# Editing a nanobody against a bacterial DUF3291 protein

The target is a bacterial DUF3291 domain-containing protein, or possibly one domain of it, and the binder is a nanobody. All structures and binding effects here are computed, so however believable they look, none has been measured.

Target sequence: MSYISITGLKPKGIIGFFRFWRFAIPSFEQAKKAKGIQFCEVKRIQGHQCTLTVWESRDAMLDFMRSGVHLKAMKSFRRIATGRTFGYESESIPTWAEAFKLLQEKGKYY

Starting nanobody: QVQLVESGGGLVQAGGSLRLSCAASGISISFASMAWYRQDPGKQRALVARIFDDGTIIYDDSVKGRFTISRDNAKNTVHLQMNSLKPEDTAVYYCNAINSKSRERYWGQGTQVTVSS

Here is the predicted structure of the unmutated complex.
């Protein structure tokens, strides 16, 4: 059973926007090399910088989330963006419309 | 209709080589993540290698340095070059595709690889 992770970050102003991309690019490149990754895509939707990742398991996703680069990036994001995340088990990969709806309806702020 | 057809499996002695091929039809692999999985009897399929549409490659640790995944977009085919084969590489190997546009997942029927001592 695959694990779907949806994250959306809304940068806080112009300075937050530029600082966001400084951390987002390395984190996305790390995710594409992470053990257990099946699918990784980003899209900007209604001012949110959204990431959709699909993993072999929830444990694979958690191992990535605990990695040094990703962990440091998450600590920095709270100062420069508001964020929501939602994860669930599914063999079906959502479209961006479905993923954004799930994020809006069920996403947890952090 | 999307089809993935594996070929190139068979019996080989330890230390030998095999080249698996996966011919895709009904999708363009240029917009897909392509992978090889293996399945042992009674176990879940396990990733062997994946190549993303942008060319990023990942391997399971047990095959690094011995196996090479590659794609030929013009022929719509993905390959797995399997070198320095060991008896523990014996399994059914499956081609997998995830189409980035449709987000559909596809599996081939599998090809048997048997490595004798």
């Amino acid at each position: 059973m695959s694990y779907i992770s949806i994250t959306g970050l809304k940068p806080k102003g112009i300075i937050g926007f530029f600082r966001f991309w400084r951390f987002a690019i390395p984190s996305f490149e790390q995710a594409k090399k992470a053990k257990g990754i099946q699918f990784c895509e980003v899209k900007r939707i209604q001012g949110h910088q959204c990431t959709l990742t699909v993993w072999e398991s929830r444990d694979a996703m958690l191992d990535f989330m605990r990695s040094g680069v990703h962990l440091k990036a998450m600590k920095s994001f709270r100062r420069i963006a508001t964020g929501r995340t939602f994860g669930y088990e599914s063999e079906s990969i959502p479209t961006w419309a479905e993923a954004f709806k799930l994020l809006q309806e069920k996403g947890k702020y952090y | 209709q999307v089809q993935l057809v594996e070929s190139g499996g068979g019996l080989v002695q330890a230390g030998g080589s095999l080249r698996l091929s996966c011919a895709a039809s009904g999708i363009s692999i240029s917009f897909a993540s392509m992978a090889w999985y293996r399945q042992d009897p009674g176990k879940q399929r396990a990733l062997v290698a994946r190549i993303f549409d942008d060319g990023t490659i990942i391997y399971d640790d047990s095959v690094k340095g011995r196996f090479t995944i590659s794609r030929d977009n013009a022929k719509n085919t993905v390959h797995l070059q399997m070198n320095s084969l060991k008896p523990e590489d014996t399994a059914v190997y499956y081609c997998n595709a995830i189409n980035s546009k449709s987000r559909e997942r596809y599996w081939g029927q599998g090809t048997q690889v048997t490595v004798s001592s």

Positions run sequentially along each chain, without antibody numbering.

The nanobody starts with CDR3 lying across the target's strands: I98 rests on target Q38 and F39, while R103 and R105 form salt bridges with target E41 and E91, respectively, and both touch target I93. In CDR2, R50 and F52 meet target Q38, D54 pairs with K32 on a target helix, and I58 leans on target K33. Framework Y37 hydrogen-bonds to target E56.

Each round edits the best design so far, called the reference, and is compared with it.

## Round 1

Changing I to K at position 98 in CDR3 sharply decreases predicted affinity. The isoleucine sat against target Q38 and F39, and the lysine variant has no reliable placement on the target. Burying a charge beside that aromatic ring is probably costly.

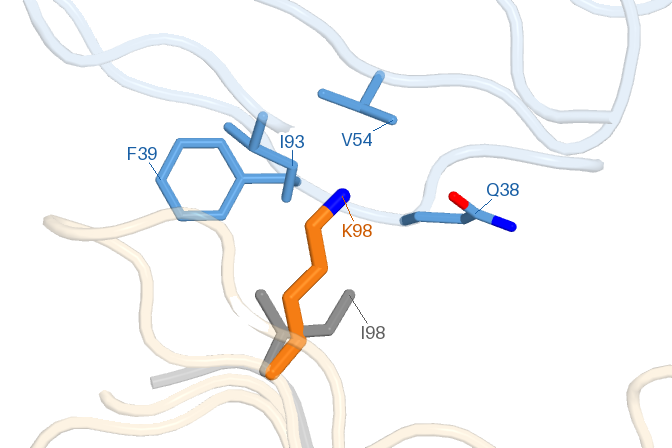
I to K at position 98, overlaid on the earlier pose near target Q38 and F39, with the old side chain gray, the new one orange and target residues blue. Only one of the repeated predictions is pictured each time, with dashes for its possible hydrogen bonds; only those that persist from model to model count as bonds in the text.

## Round 2

Two CDR3 edits, S to A at position 100 and E to Q at position 104, are expected to enhance affinity. The serine only grazed target F39 and E41, whereas alanine settles against F39, a natural partner for a methyl group. Position 104 makes no lasting contact either way, and binder R103 loses its touch on target T95. Neither edit can take sole credit, and both enter the reference.

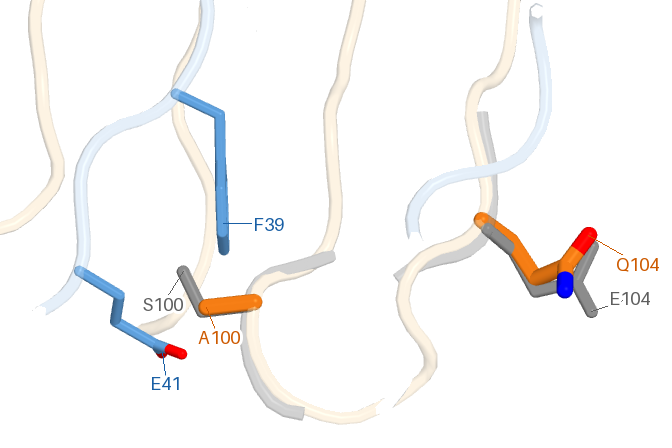
S to A at position 100 and E to Q at position 104, with target F39 and E41.

## Round 3

With F to L at position 52 and R to P at position 105, predicted affinity decreases steeply. The phenylalanine covered target I37 and Q38. The arginine hydrogen-bonded to target S2, Q38 and the E91 backbone, which proline cannot reproduce. The variant has no trustworthy pose, and this round cannot separate the edits.

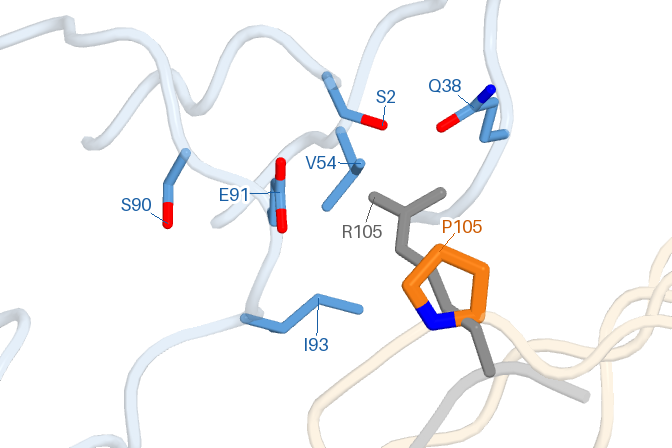
R to P at position 105, with target S2, Q38, E91 and I93.

## Round 4

T to Q at position 56 in CDR2 leaves predicted affinity essentially unchanged. Threonine brushed target K32 and K33, and the longer glutamine lies against K33, while binder R103 regains target T95. The added contact seems worth little, and the reference stands.

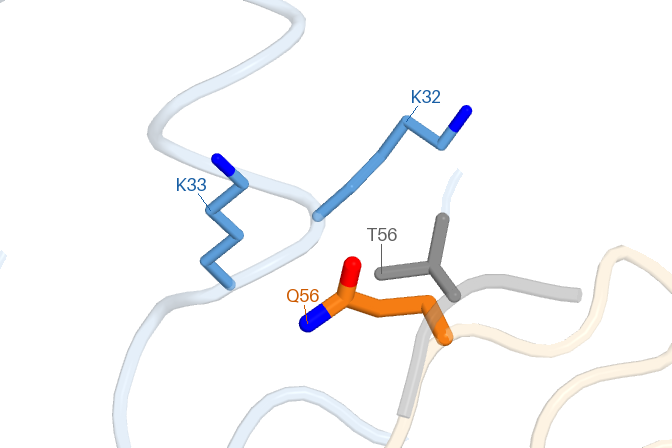
T to Q at position 56, beside target K32 and K33.

## Round 5

Pairing S to Y at position 33 in CDR1 with A to M at position 100 makes little difference to predicted affinity. Where serine skimmed target Q38, tyrosine reaches target F39 and hydrogen-bonds to the C40 backbone. However, methionine has a looser hold on F39 than alanine did, binder Y37 loses target E56, and binder F52 loses target I37. Gains and losses may cancel, and neither edit is kept.

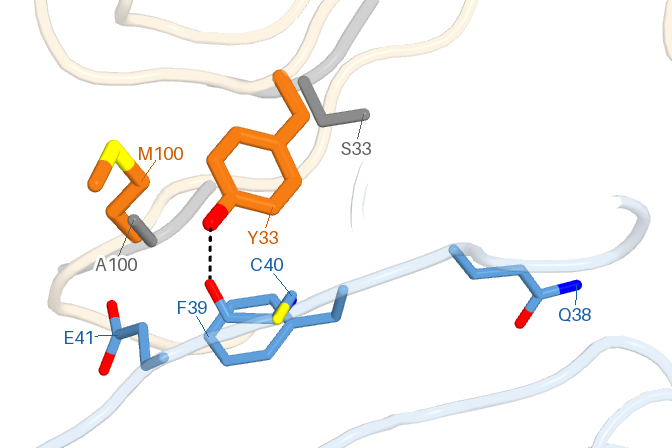
S to Y at position 33 and A to M at position 100, with target Q38, F39, C40 and E41.

## Round 6

On its own, R to S at position 105 is expected to reduce affinity greatly. No dependable pose emerges. Serine is presumably too short to span target S2, Q38 and E91 or to lie along I93 as arginine does. This single edit shows how much the modelled interface depends on binder R105.

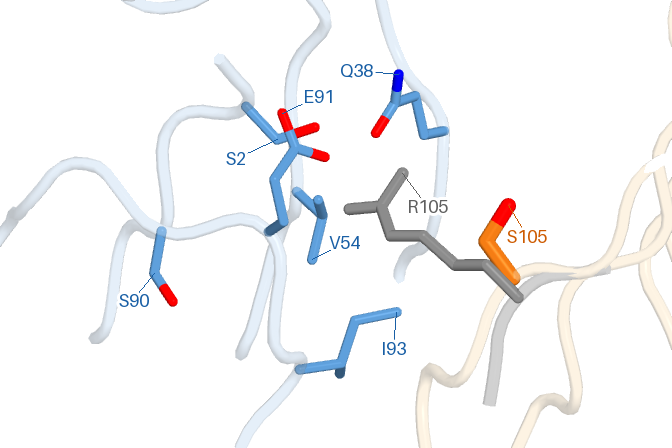
R to S at position 105, overlaid on the earlier pose near target S2, Q38, E91 and I93.

## Round 7

Predicted affinity decreases heavily with D to E at position 54 and R to N at position 105, and the binding geometry becomes uncertain. Glutamate keeps the charge that paired with target K32, while asparagine lacks arginine's reach and charge. Given round 6, losing R105 could be explanation enough, so little is learned about position 54.

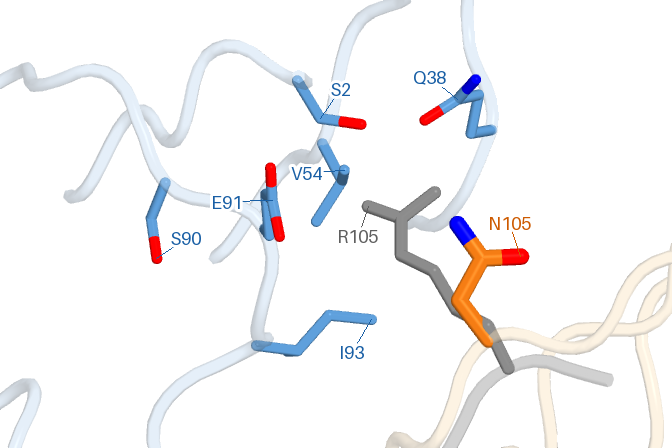
R to N at position 105, with target S2, Q38, E91 and I93.

## Round 8

A to N at position 100 plus R to L at position 105 brings a large decrease in predicted affinity. The variant finds no convincing placement. Asparagine puts a polar group where alanine met target F39. Leucine might suit target I93, but its side chain cannot supply arginine's hydrogen bonds.

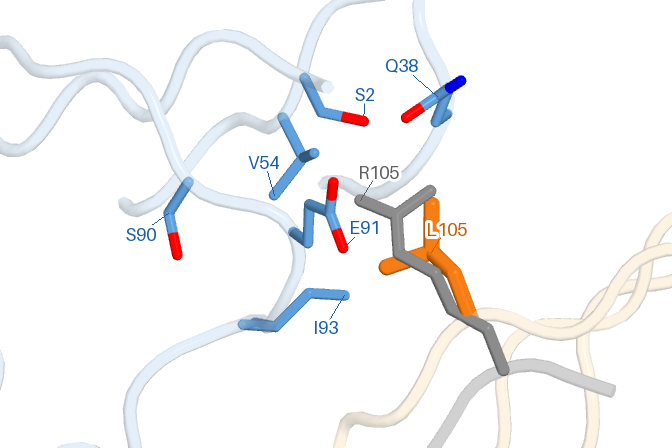
R to L at position 105, with target S2, Q38, E91 and I93.

## Round 9

Together, S to K at position 33 and A to V at position 100 are expected to reduce affinity substantially. Lysine reaches target F39, valine only skims the ring that alanine rested on, and binder R50 gains a salt bridge with target E56. These contacts do not account for so large a drop, though a charge beside F39 may contribute.

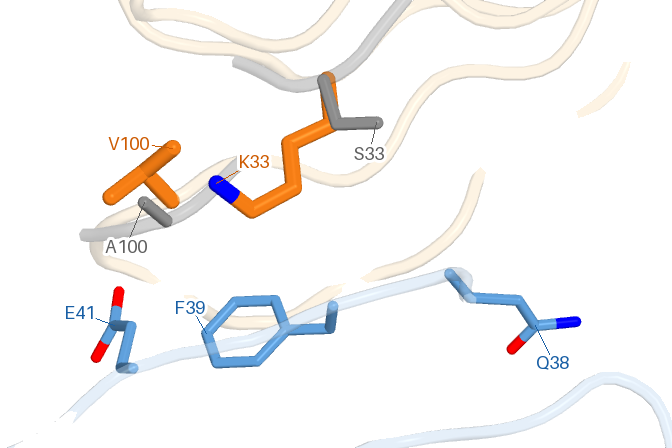
S to K at position 33 and A to V at position 100, with target Q38, F39 and E41.

## Round 10

For S to Q at position 33 with R to S at position 50, predicted affinity decreases sharply. Both original residues faced target Q38, the serine lightly and the arginine more closely. Shortening one while lengthening the other may spoil that fit, but without a credible pose the cause stays open.

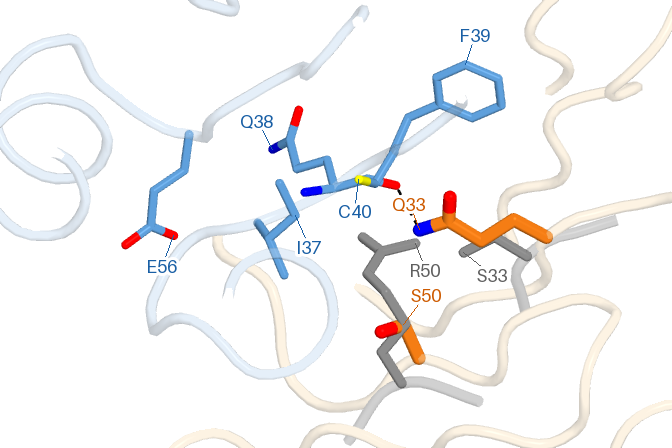
S to Q at position 33 and R to S at position 50, with target I37, Q38, F39 and E56.

## Round 11

I to F at position 58 and I to M at position 98 strongly decrease predicted affinity. Position 58 shifts from target K33 to K35. Methionine keeps target Q38 and F39 and adds I93, but binder R103 loses F39 and binder R105 loses I93. The longer side chain may crowd those arginines, although the edit at 58 could also be responsible.

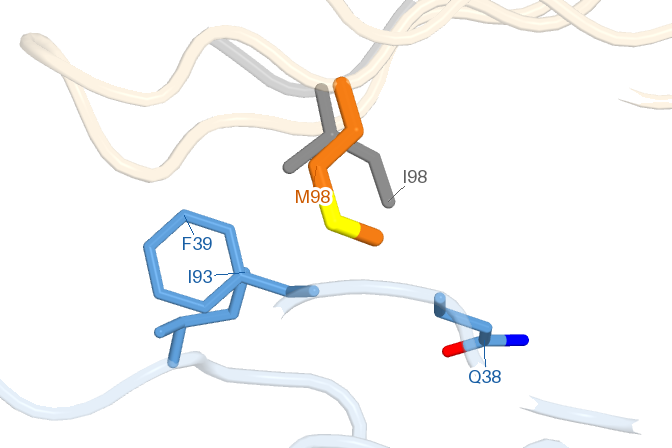
I to M at position 98, with target Q38, F39 and I93.

## Round 12

Replacing both CDR3 arginines, R to K at position 103 and R to H at position 105, is expected to reduce affinity severely. No well-defined complex results. Lysine could in principle preserve the salt bridge to target E41, but histidine is shorter than arginine and mostly neutral, probably a poor match for the site around target E91.

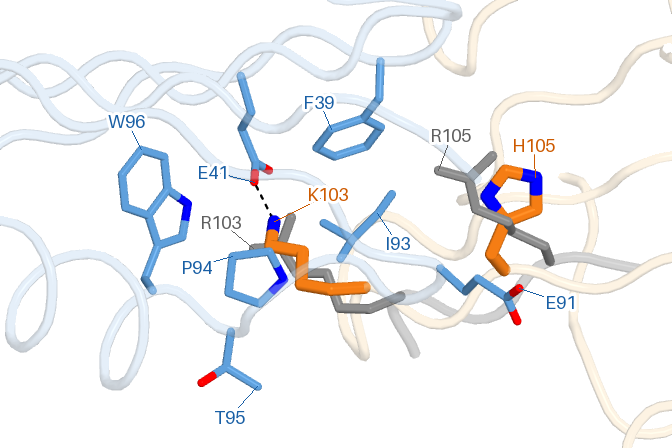
R to K at position 103 and R to H at position 105, with target F39, E41, E91 and I93.

## Round 13

A large decrease in predicted affinity follows F to K at position 52 and R to F at position 103. The first places a positive charge by target I37, not far from target K32, and the second removes the partner of target E41. Either could explain why the variant lacks a reliable pose.

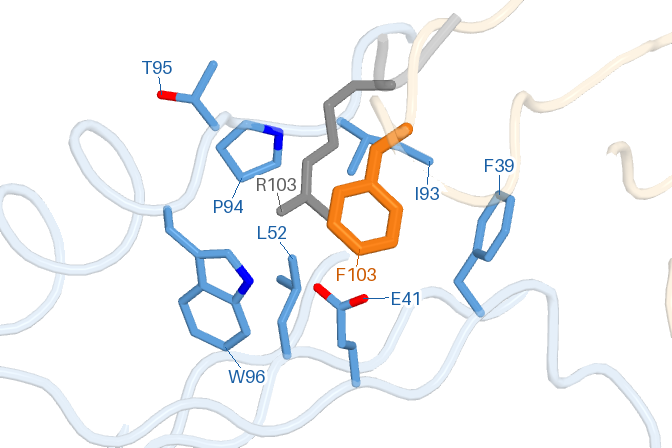
R to F at position 103, with target F39, E41, I93 and P94.

## Round 14

With F to W at position 52, predicted affinity holds about level. Tryptophan retains target I37 and Q38, extends to K32 and F39, and hydrogen-bonds to the K32 backbone. Meanwhile, binder Y37 loses target E56 and binder R50 loses target Q38. The bigger ring seems to gain at its neighbors' expense, and it is not adopted.

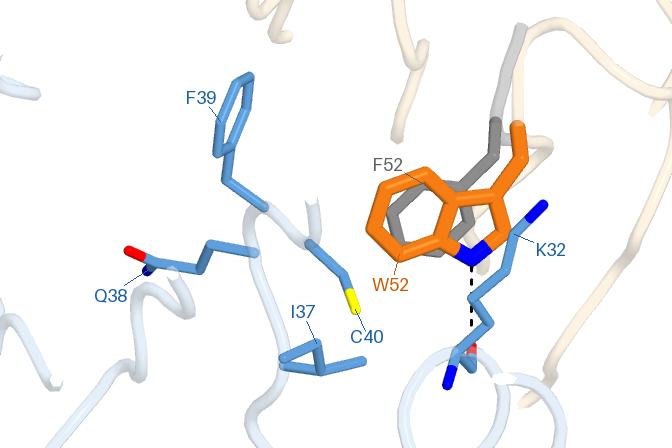
F to W at position 52, with target K32, I37, Q38 and F39.

## Round 15

F to L at position 52, this time alone, increases predicted affinity. Leucine gives up target I37 and Q38 for K32. Around it, binder S33 hydrogen-bonds to the target's Q38 backbone, binder R50 bridges to target E56, and binder I58 moves from target K33 to I37. The smaller side chain may let these neighbors settle closer. This becomes the reference, and it points to the proline as the problem in round 3.

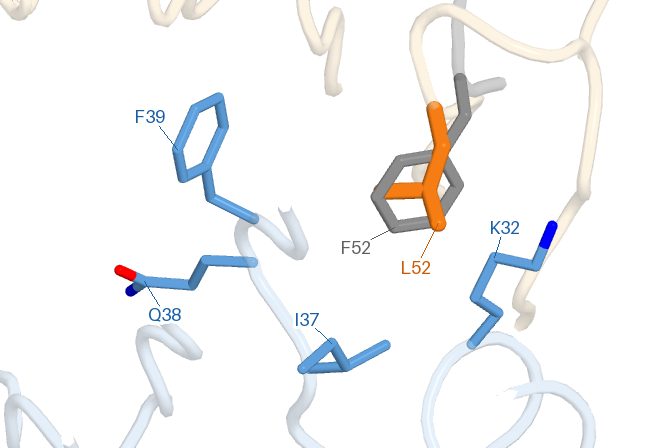
F to L at position 52, with target K32, I37, Q38 and F39.

## Round 16

Predicted affinity increases with D to I at position 53 and T to S at position 56, both in CDR2. Aspartate had no persistent contact, and isoleucine just reaches target F39. Position 56 switches from target K33 to K32, binder R50 gains a hydrogen bond to the target's Q38 backbone, and binder I58 recovers target K33.

Some contacts disappear, including a salt bridge from binder D61 to target K35. A better-seated loop may outweigh them, but the edits' separate shares are unknown. Both join the reference.

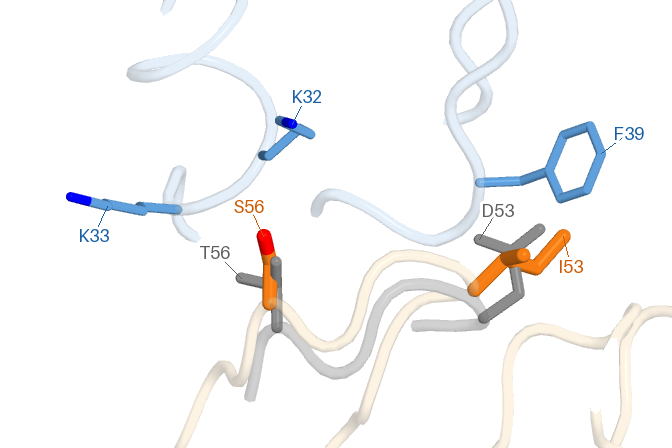
D to I at position 53 and T to S at position 56, with target K32, K33 and F39.

## Round 17

Combining L to I at position 52 with S to R at position 56 is expected to reduce affinity. Both positions still touch target K32, the arginine adds a salt bridge to target E29, and binder D61 regains target K35. Yet binder R50 loses its hydrogen bond to the target's Q38 backbone, which may matter more than these new charge pairs. The edits are dropped.

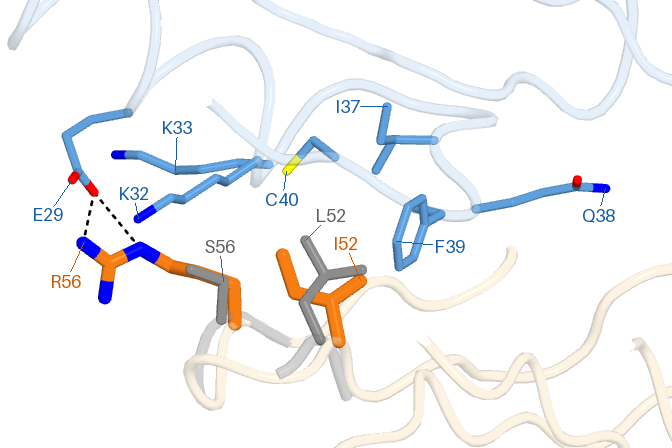
L to I at position 52 and S to R at position 56, with target E29, K32 and Q38.

## Round 18

Predicted affinity decreases drastically after L to D at position 52 and D to V at position 54. Leucine lay along target K32 while aspartate paired with its charge. Exchanging the nonpolar and acidic roles leaves no dependable pose, suggesting that their arrangement matters.

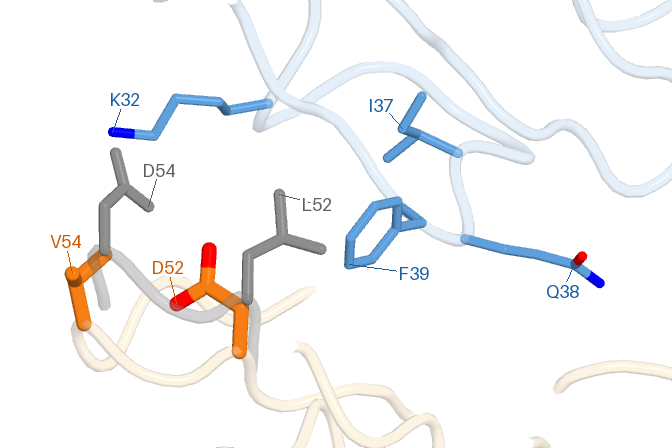
L to D at position 52 and D to V at position 54, with target K32, I37 and Q38.

## Round 19

S to N at position 33 and R to Y at position 50 are expected to reduce affinity by a wide margin. The serine hydrogen-bonded to the target backbone at Q38, and the arginine did so at I37 and Q38. The replacements probably cannot match that geometry, and the variant's placement is uncertain.

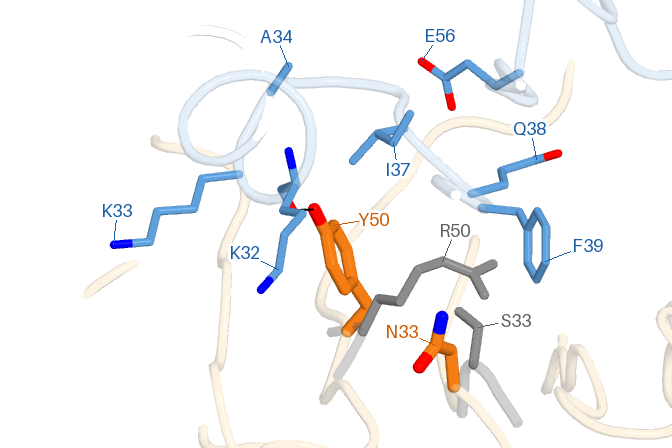
S to N at position 33 and R to Y at position 50, with target I37, Q38, F39 and E56.

## What this target wants

The best design is the reference from round 16, with a confidently modelled interface and far higher predicted affinity than the start. It carries F to L at position 52, D to I at 53, T to S at 56, S to A at 100 and E to Q at 104.

Final nanobody: QVQLVESGGGLVQAGGSLRLSCAASGISISFASMAWYRQDPGKQRALVARILIDGSIIYDDSVKGRFTISRDNAKNTVHLQMNSLKPEDTAVYYCNAINAKSRQRYWGQGTQVTVSS

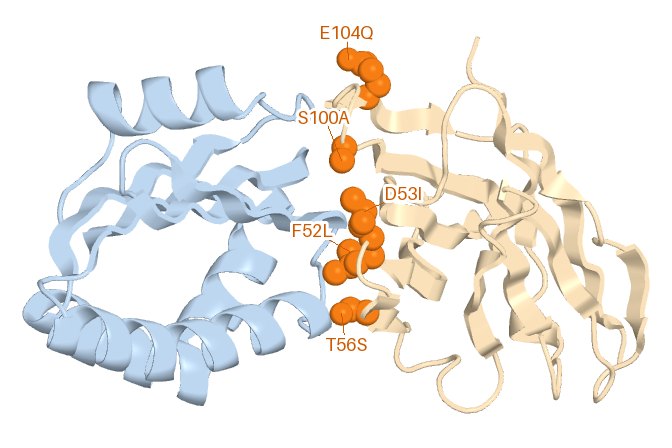
The final complex, with the target pale blue, the binder pale orange and side chains that differ from the start as orange spheres.

In CDR3, the predictions favor arginine at 105, reaching target S2, Q38 and E91, and compact nonpolar residues against target F39, namely I98 and A100. Binder R103 pairs with target E41 and lies along I93 to T95, though it was never edited alone.

In CDR2, they favor leucine at 52 over an aromatic ring, with acidic D54 and small S56 joining it around target K32, and I58 against target K33 and I37. Binder S33 and R50 hydrogen-bond to the target backbone at Q38, and binder Y37 to target E56. Apart from position 52, these preferences rest on combined edits or modelled contacts.

The predictions argue most clearly against replacing binder R105 or putting lysine at 98. They also discourage adding bulk or salt bridges for their own sake, since new contacts often came with the loss of existing ones and no gain in predicted affinity.